Designing a minibinder against a Myb/SANT-like domain

The surface this binder covers is mostly helical, with exposed leucine and valine side chains set among glutamates and a few arginines. It belongs to a Myb/SANT-like domain-containing protein from Astrocoeniina. Every structure and binding outcome here is a computed prediction, and none comes from an assay.

Target sequence: MAAEKKASNSMYWTKAHDTLLCREVLALEPYKHKKGSNEAGKIWTDIAQSLKNCQQLKFKLKFKQNLSQRTVRERFSLLQTRYKEKEREETRASGISPEQDELNVLLEEIAEREKAAEENREDVNRKKENDKVTAEEM

The starting binder has 66 residues in three helices: MSRREFLRIYRAAIESAAENSRDPKESLKEVIRYLQRLLERASPEERRRIKRYLVIVKAYLKDLSQ

Predicted complex (target, then binder):
Amino acid sequence: MAAEKKASNSMYWTKAHDTLLCREVLALEPYKHKKGSNEAGKIWTDIAQSLKNCQQLKFKLKFKQNLSQRTVRERFSLLQTRYKEKEREETRASGISPEQDELNVLLEEIAEREKAAEENREDVNRKKENDKVTAEEM
Amino acid sequence: MSRREFLRIYRAAIESAAENSRDPKESLKEVIRYLQRLLERASPEERRRIKRYLVIVKAYLKDLSQ
């Protein structure tokens, strides 16, 4: 049995766990706020709480009792890193992609939404800087 | 169809199916049919995004159908 089980001691993050995490990220949209902001942190806390209290799990999955904002954020970061590495490899290997896999589709959509949110914040900051300069010159 | 309209459709369908519909499976099927109609007039980029949403909504419907 060539299992991908690692010697993690609390719970294994299975594809089903990862999928539920990404569904919550897409629903609660922590990336609409600047990284490290209080607003983003609150949403990550809400994501961790939602996963701990989820009663709709069709797979009868259980998350750790002490699941923290940090744990869910770090797991999601790992999933994004793996997704970007896989995307790069598939581009080199003539672009064949298993895009019908829900986890990959969720990560792709989240990545696009993150990019759009960052671009919007950059536009707002640029406008604020221009407004400051204009006001100082008057 | 704008990106914001697209996100609105997805979120509304999930929330309606999860919270207030007496027939959440049928509500999701209606969303799927709507998305399939949008494909008929979609640009290539819109088509790619609509297909992504179809995967996500169909997966949620499958979970409700177990």

Binder helix 1 lies against target Leu26, Glu29 and Arg113, while helix 3 runs along the target stretch from Glu102 to Arg113. Substitutions are always in the binder, and each variant is compared with the parent, the best design so far.

1. Q: Ser16, Ala18 and Glu19, in helix 1, make no lasting target contact. How would you characterise the outcome of Ser16Leu, Ala18Lys and Glu19Leu?

A: Predicted binding improves, and this variant becomes the parent. Lys18 forms a salt bridge with target Glu24 and a hydrogen bond to target Ser50, while neither leucine engages the target. The lysine's reach and charge offer a plausible explanation, though the leucines could help indirectly by favoring the helix.

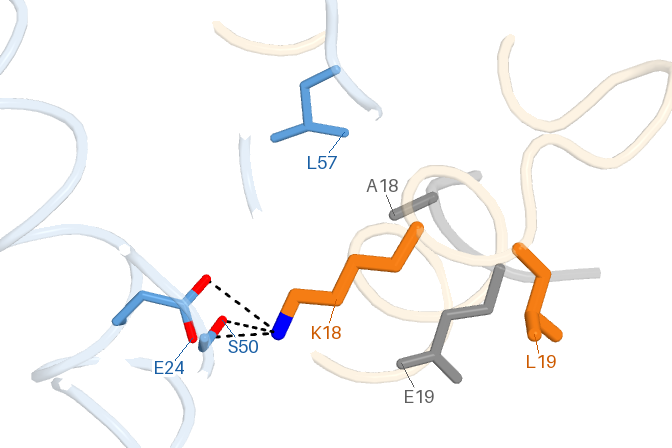
Ala18Lys and Glu19Leu near target Glu24, Ser50 and Leu57, with the old binder laid onto the new pose, old side chains gray, new ones orange and target residues blue. Throughout, dashed lines are the polar contacts of just the one model drawn; the text goes by what most predictions agree on, which may be fewer bonds.

2. Q: Tyr10 in helix 1 rests on target Leu26 and Ala27 and hydrogen-bonds to the target's Arg23 backbone. In helix 3, Arg52 lies on target Val105 and pairs with target Glu108, Glu109 and Glu112, while Ala59 meets target Glu102. Are Tyr10Trp, Arg52Asn and Ala59Glu a good idea?

A: A bad idea: predicted binding drops sharply, and no reliable pose emerges. Tryptophan may crowd its site, asparagine lacks arginine's charge and length, and Glu59 would face another acid. Any of these could be responsible.

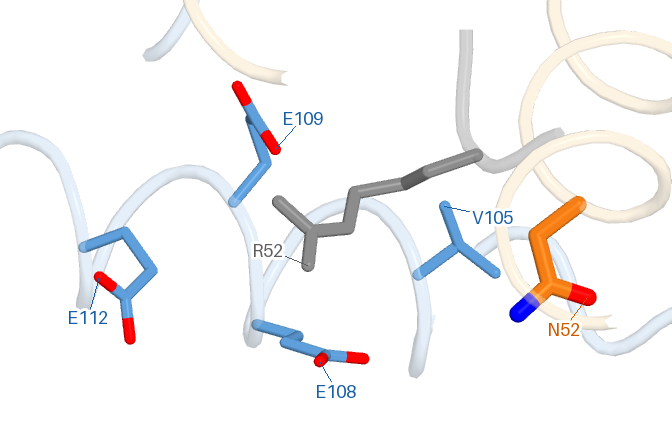
Arg52Asn with target Val105, Glu108, Glu109 and Glu112.

3. Q: Arg11 in helix 1 contacts target Ala27 and pairs with target Glu29, but sits near the target's positive Lys32. Tyr60 in helix 3 leans on target Arg23. Do Arg11Lys and Tyr60Phe push affinity up or down?

A: Up, by prediction, and both are carried forward. Lys11 keeps the Ala27 and Glu29 contacts without approaching Lys32, and Phe60 only grazes Arg23. Reduced repulsion is possible, but the contacts do not clearly explain the gain.

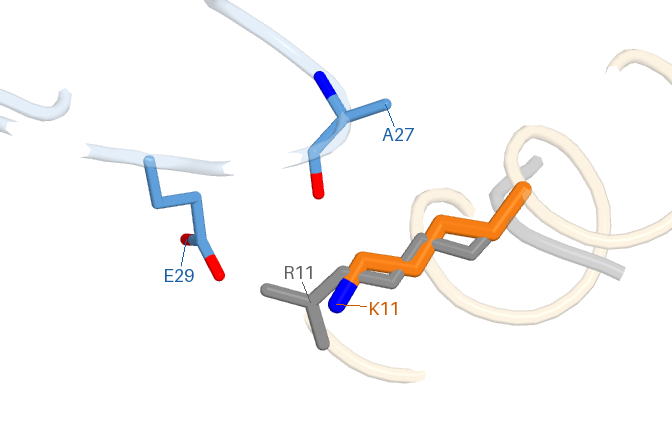
Arg11Lys with target Ala27 and Glu29.

4. Q: In helix 3, Arg48 forms salt bridges with target Glu108 and Glu112, and Val55 sits against target Gln100 and Val105. How does a variant with Arg48Glu and Val55Pro compare with the parent?

A: It is predicted to fall far short, with no dependable placement on the target. Glu48 would turn attraction into repulsion, and proline, lacking a backbone NH, probably distorts the helix.

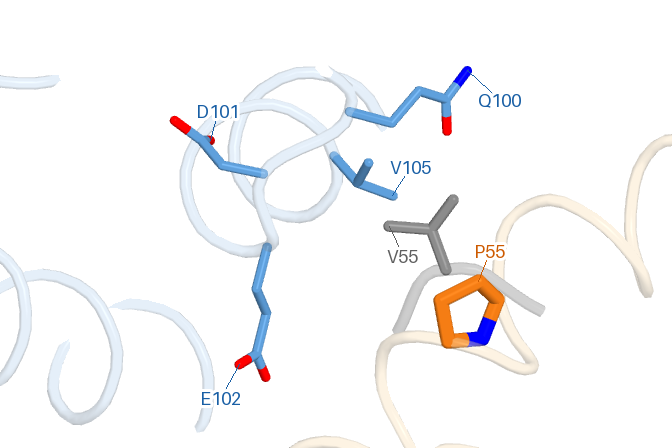
Val55Pro with target Gln100, Asp101, Glu102 and Val105.

5. Q: Tyr10 lies across target Arg23, Leu26 and Ala27, Val55 meets target Gln100 and Val105, and Phe60 brushes target Arg23. Do Tyr10Phe, Val55Ala and Phe60Val strengthen the binder's hold?

A: No, modelled binding is much weaker. Phe10 keeps Leu26 and Ala27 but loses Arg23, which Val60 now contacts, and Ala55 no longer reaches the target. Losing the tyrosine hydroxyl or the nonpolar cover over Val105 may be costly, though neither is tested alone.

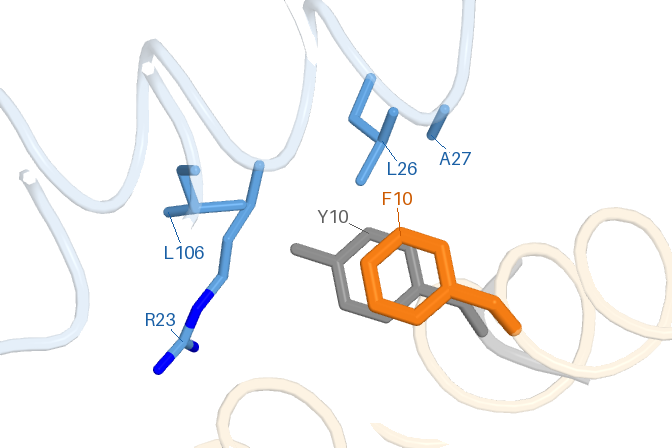
Tyr10Phe with target Arg23, Leu26, Ala27 and Leu106.

6. Q: Tyr53 in helix 3 lightly touches target Glu109 and Arg113, as Phe60 does target Arg23. What outcome do you expect from Tyr53Phe and Phe60Leu?

A: Predicted binding is impaired. Phe53 settles against Glu109, and Leu60 still only skims Arg23. The contacts explain little, although phenylalanine cannot hydrogen-bond to Glu109 as Tyr53 does in the starting design.

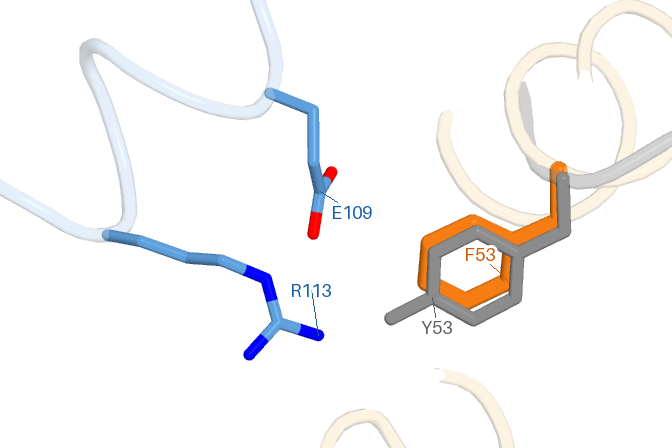
Tyr53Phe with target Glu109 and Arg113.

7. Q: Early in helix 1, Arg3 pairs with target Glu112 and, despite their like charges, lies against target Arg113, making a backbone hydrogen bond too. Phe6 grazes that same arginine. Good idea or bad: Arg3Phe with Phe6Gln?

A: Bad, with a large drop in predicted affinity. Neither new residue holds the target, the pose shifts, and binder Leu7 slips off target Leu26 and Glu29. This end of the helix may help set its position.

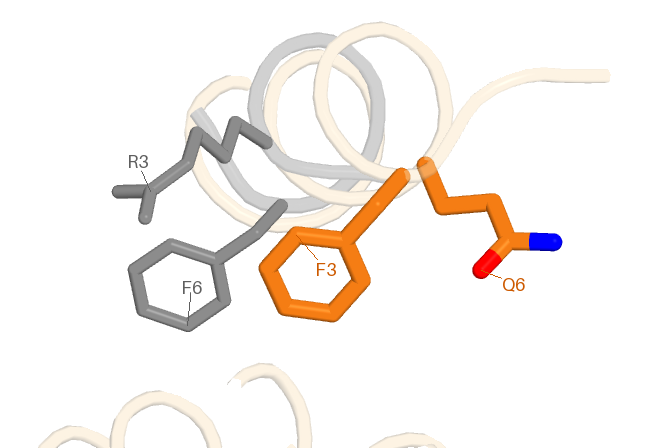
Arg3Phe and Phe6Gln, with the old binder laid onto the new pose and no target residue near enough to draw.

8. Q: Pro24 in helix 2 has no stable target contact, and Ala59 rests on target Glu102. Which way do Pro24Ala and Ala59Gly move affinity?

A: Up, in the model, making this the new parent. Gly59 forms a backbone hydrogen bond with target Arg23, while Ala24 stays off the interface. Removing the methyl group may let Arg23 reach the backbone, although Ala24 could also benefit the fold.

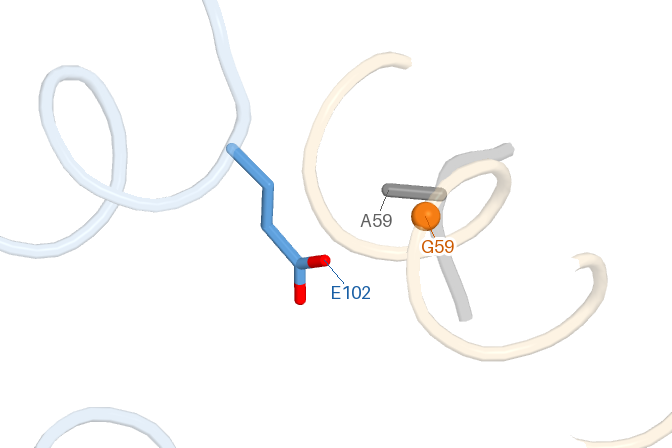
Ala59Gly with target Glu102.

9. Q: Along helix 1, Tyr10 covers target Arg23 and Leu26, Lys11 meets target Ala27 and Glu29, and Ile14 skims target Arg23, Glu24 and Ala27. How do Tyr10Val, Lys11Tyr and Ile14Gln measure up against the parent?

A: They are predicted to do far worse. Val10 hardly reaches Leu26, and Tyr11 cannot form the Glu29 salt bridge. Gln14 gains a hydrogen bond to Glu24, apparently too little to repay the lost packing and charge pairing.

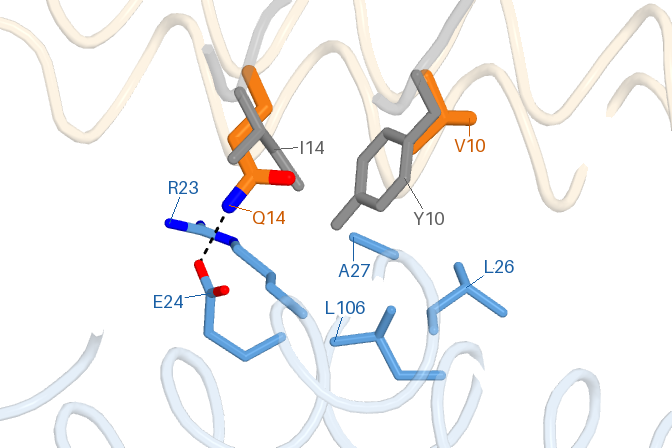
Ile14Gln and Tyr10Val with target Arg23, Glu24, Leu26, Ala27 and Leu106.

10. Q: Lys11 contacts target Ala27 and Glu29, while Glu40 in helix 2 has no regular partner on the target. Do Lys11Arg and Glu40Arg tighten binding?

A: No, computed binding stays roughly where it was, and the parent is kept. Arg11 preserves the salt bridge and adds a hydrogen bond to the Ala27 backbone, while Arg40 stays clear of the target. Either positive residue seems to serve at position 11.

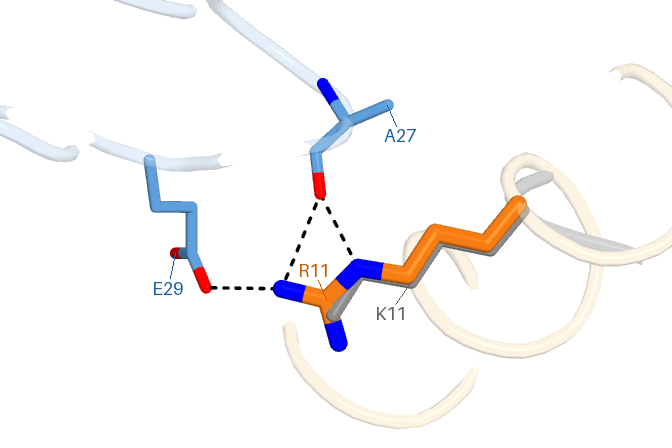
Lys11Arg with target Ala27 and Glu29.

11. Q: Phe6 brushes target Leu26 and Arg113, Leu7 in helix 1 rests on target Leu26 and Glu29, and Arg48 pairs with target Glu108 and Glu112. How would you describe the effect of Phe6Ile, Leu7Phe and Arg48Leu?

A: Predicted binding is essentially unchanged, so the parent stays. Ile6 and Leu48 lose touch with the target, as does binder Arg3 with target Glu112 and Arg113, but Phe7 extends its packing to Arg113. Either the larger ring compensates, or those salt bridges contribute less than they appear to.

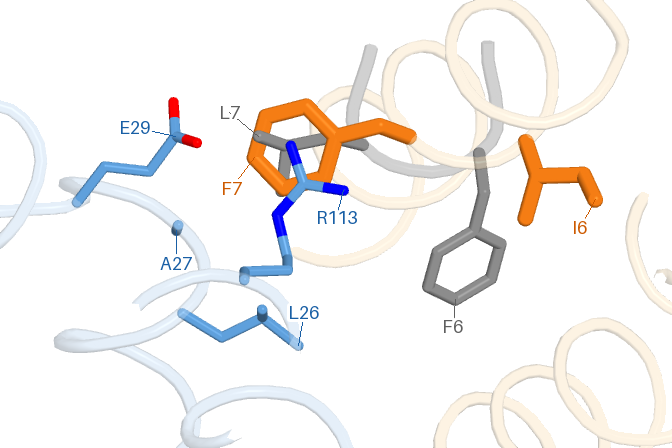
Leu7Phe and Phe6Ile with target Leu26, Ala27, Glu29 and Arg113.

12. Q: Val55 sits on target Glu102 and Val105, and its helix 3 neighbor Ile56 on target Val105 and Leu106. Are Val55Phe and Ile56Asn a good idea?

A: No, predicted binding collapses, leaving no trustworthy pose. Asparagine would press a polar amide against a nonpolar patch, and phenylalanine may be too bulky beside it.

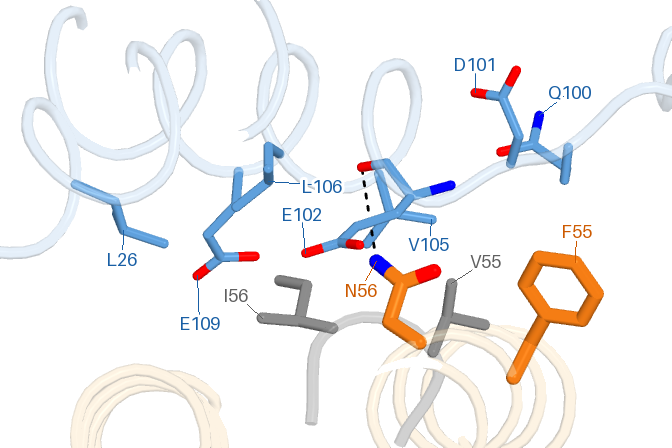
Ile56Asn and Val55Phe with target Leu26, Glu102, Val105, Leu106 and nearby residues.

13. Q: Phe6 grazes target Leu26 and Arg113, and Ala17 in helix 1 is off the interface. Arg52 lies on target Val105 and Glu108 and pairs with target Glu109 and Glu112. Do Phe6Tyr, Ala17Pro and Arg52Tyr raise or lower affinity?

A: They lower it steeply, by prediction. Tyr52 keeps the packing and hydrogen-bonds to Glu108, but the salt bridges are gone. Tyr6 and Pro17 make no lasting contact. Lost charge pairing, a proline-strained helix, or both could explain the fall.

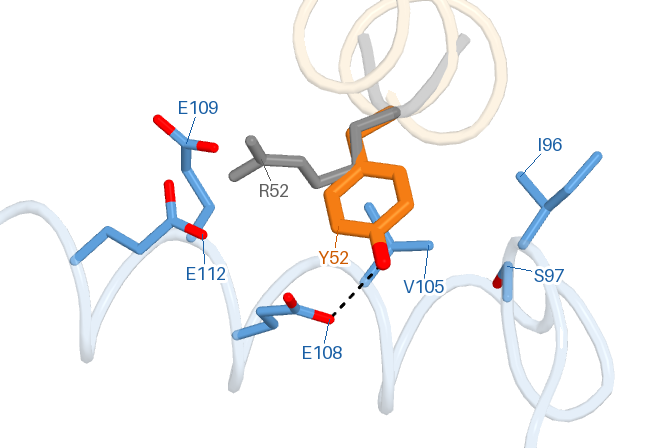
Arg52Tyr with target Val105, Glu108, Glu109, Glu112 and nearby residues.

14. Q: Lys11 meets target Ala27 and Glu29, Ile14 skims target Arg23, Glu24 and Ala27, and the loop residue Asn20 hydrogen-bonds to target Lys58. How do Lys11Arg, Ile14Val and Asn20Ser compare with the parent?

A: They probably match it in predicted binding and are not kept. Arg11 holds Glu29, though near target Lys32, Val14 rests on Ala27, and Ser20 loses Lys58. Conserving charge and nonpolar character seems sufficient here.

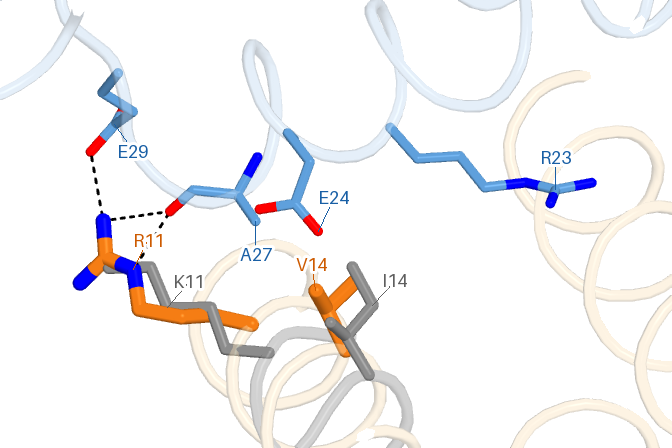
Lys11Arg and Ile14Val with target Arg23, Glu24, Ala27 and Glu29.

15. Q: Arg4 in helix 1 has no consistent target contact, and Asn20 bonds to target Lys58. Do Arg4Glu and Asn20Ser strengthen the hold?

A: No, modelled binding is about level, and the parent stands. Neither new residue engages the target, suggesting that the charge at position 4 and the bond to Lys58 matter little.

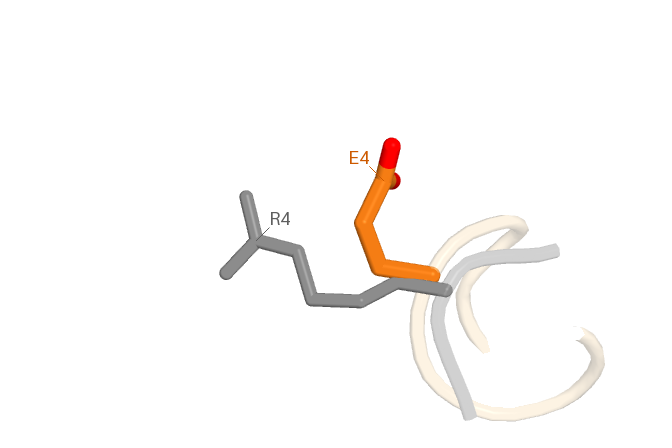
Arg4Glu, with no target residue near enough to draw.

16. Q: Lys11 again contacts target Ala27 and Glu29, and Asn20 target Lys58. What is the outcome of Lys11Arg with Asn20Ser?

A: Predicted binding holds steady, and the parent is retained. Arg11 keeps the salt bridge and bonds to the Ala27 backbone, while Ser20 lets go of Lys58. Arginine's repeated parity with lysine hints that variant 3 owes more to Tyr60Phe, though that substitution is never isolated.

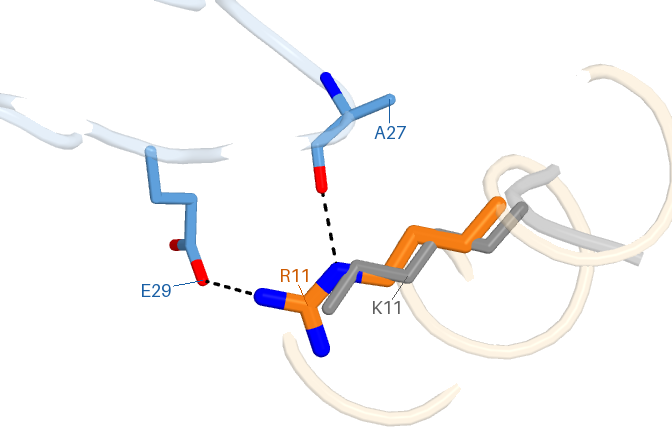
Lys11Arg with target Ala27 and Glu29.

The best design is variant 8, carrying Ser16Leu, Ala18Lys, Glu19Leu, Arg11Lys, Tyr60Phe, Pro24Ala and Ala59Gly. It has a confidently modelled interface and is predicted to bind far better than the start.

Its sequence: MSRREFLRIYKAAIELAKLNSRDAKESLKEVIRYLQRLLERASPEERRRIKRYLVIVKGFLKDLSQ

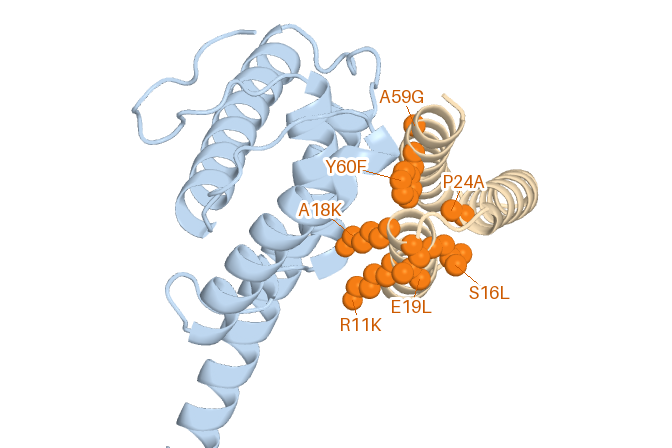
The whole final complex, with the target pale blue, the binder pale orange and side chains that differ from the start as orange spheres.

What does this target want? Because substitutions come in groups, preferences at single positions are inferences. On binder helix 3, the predictions favor a long positive side chain at 52 facing target Glu109 and Glu112, tyrosine at 53, and branched nonpolar residues at 55 and 56 over target Val105 and Leu106. Around target Arg23, they favor binder Gly59 and Phe60, with Asp63 supplying an untested salt bridge.

On helix 1, they favor Arg3 near target Glu112, leucine or phenylalanine at 7 and tyrosine at 10 over target Leu26, lysine or arginine at 11 for target Glu29, and lysine at 18 for target Glu24. Binder positions 4, 20 and 40 appear tolerant. The predictions argue against prolines within these helices, acids facing the target's glutamates, and shrinking the nonpolar contacts at 10 and 55 or making position 56 polar.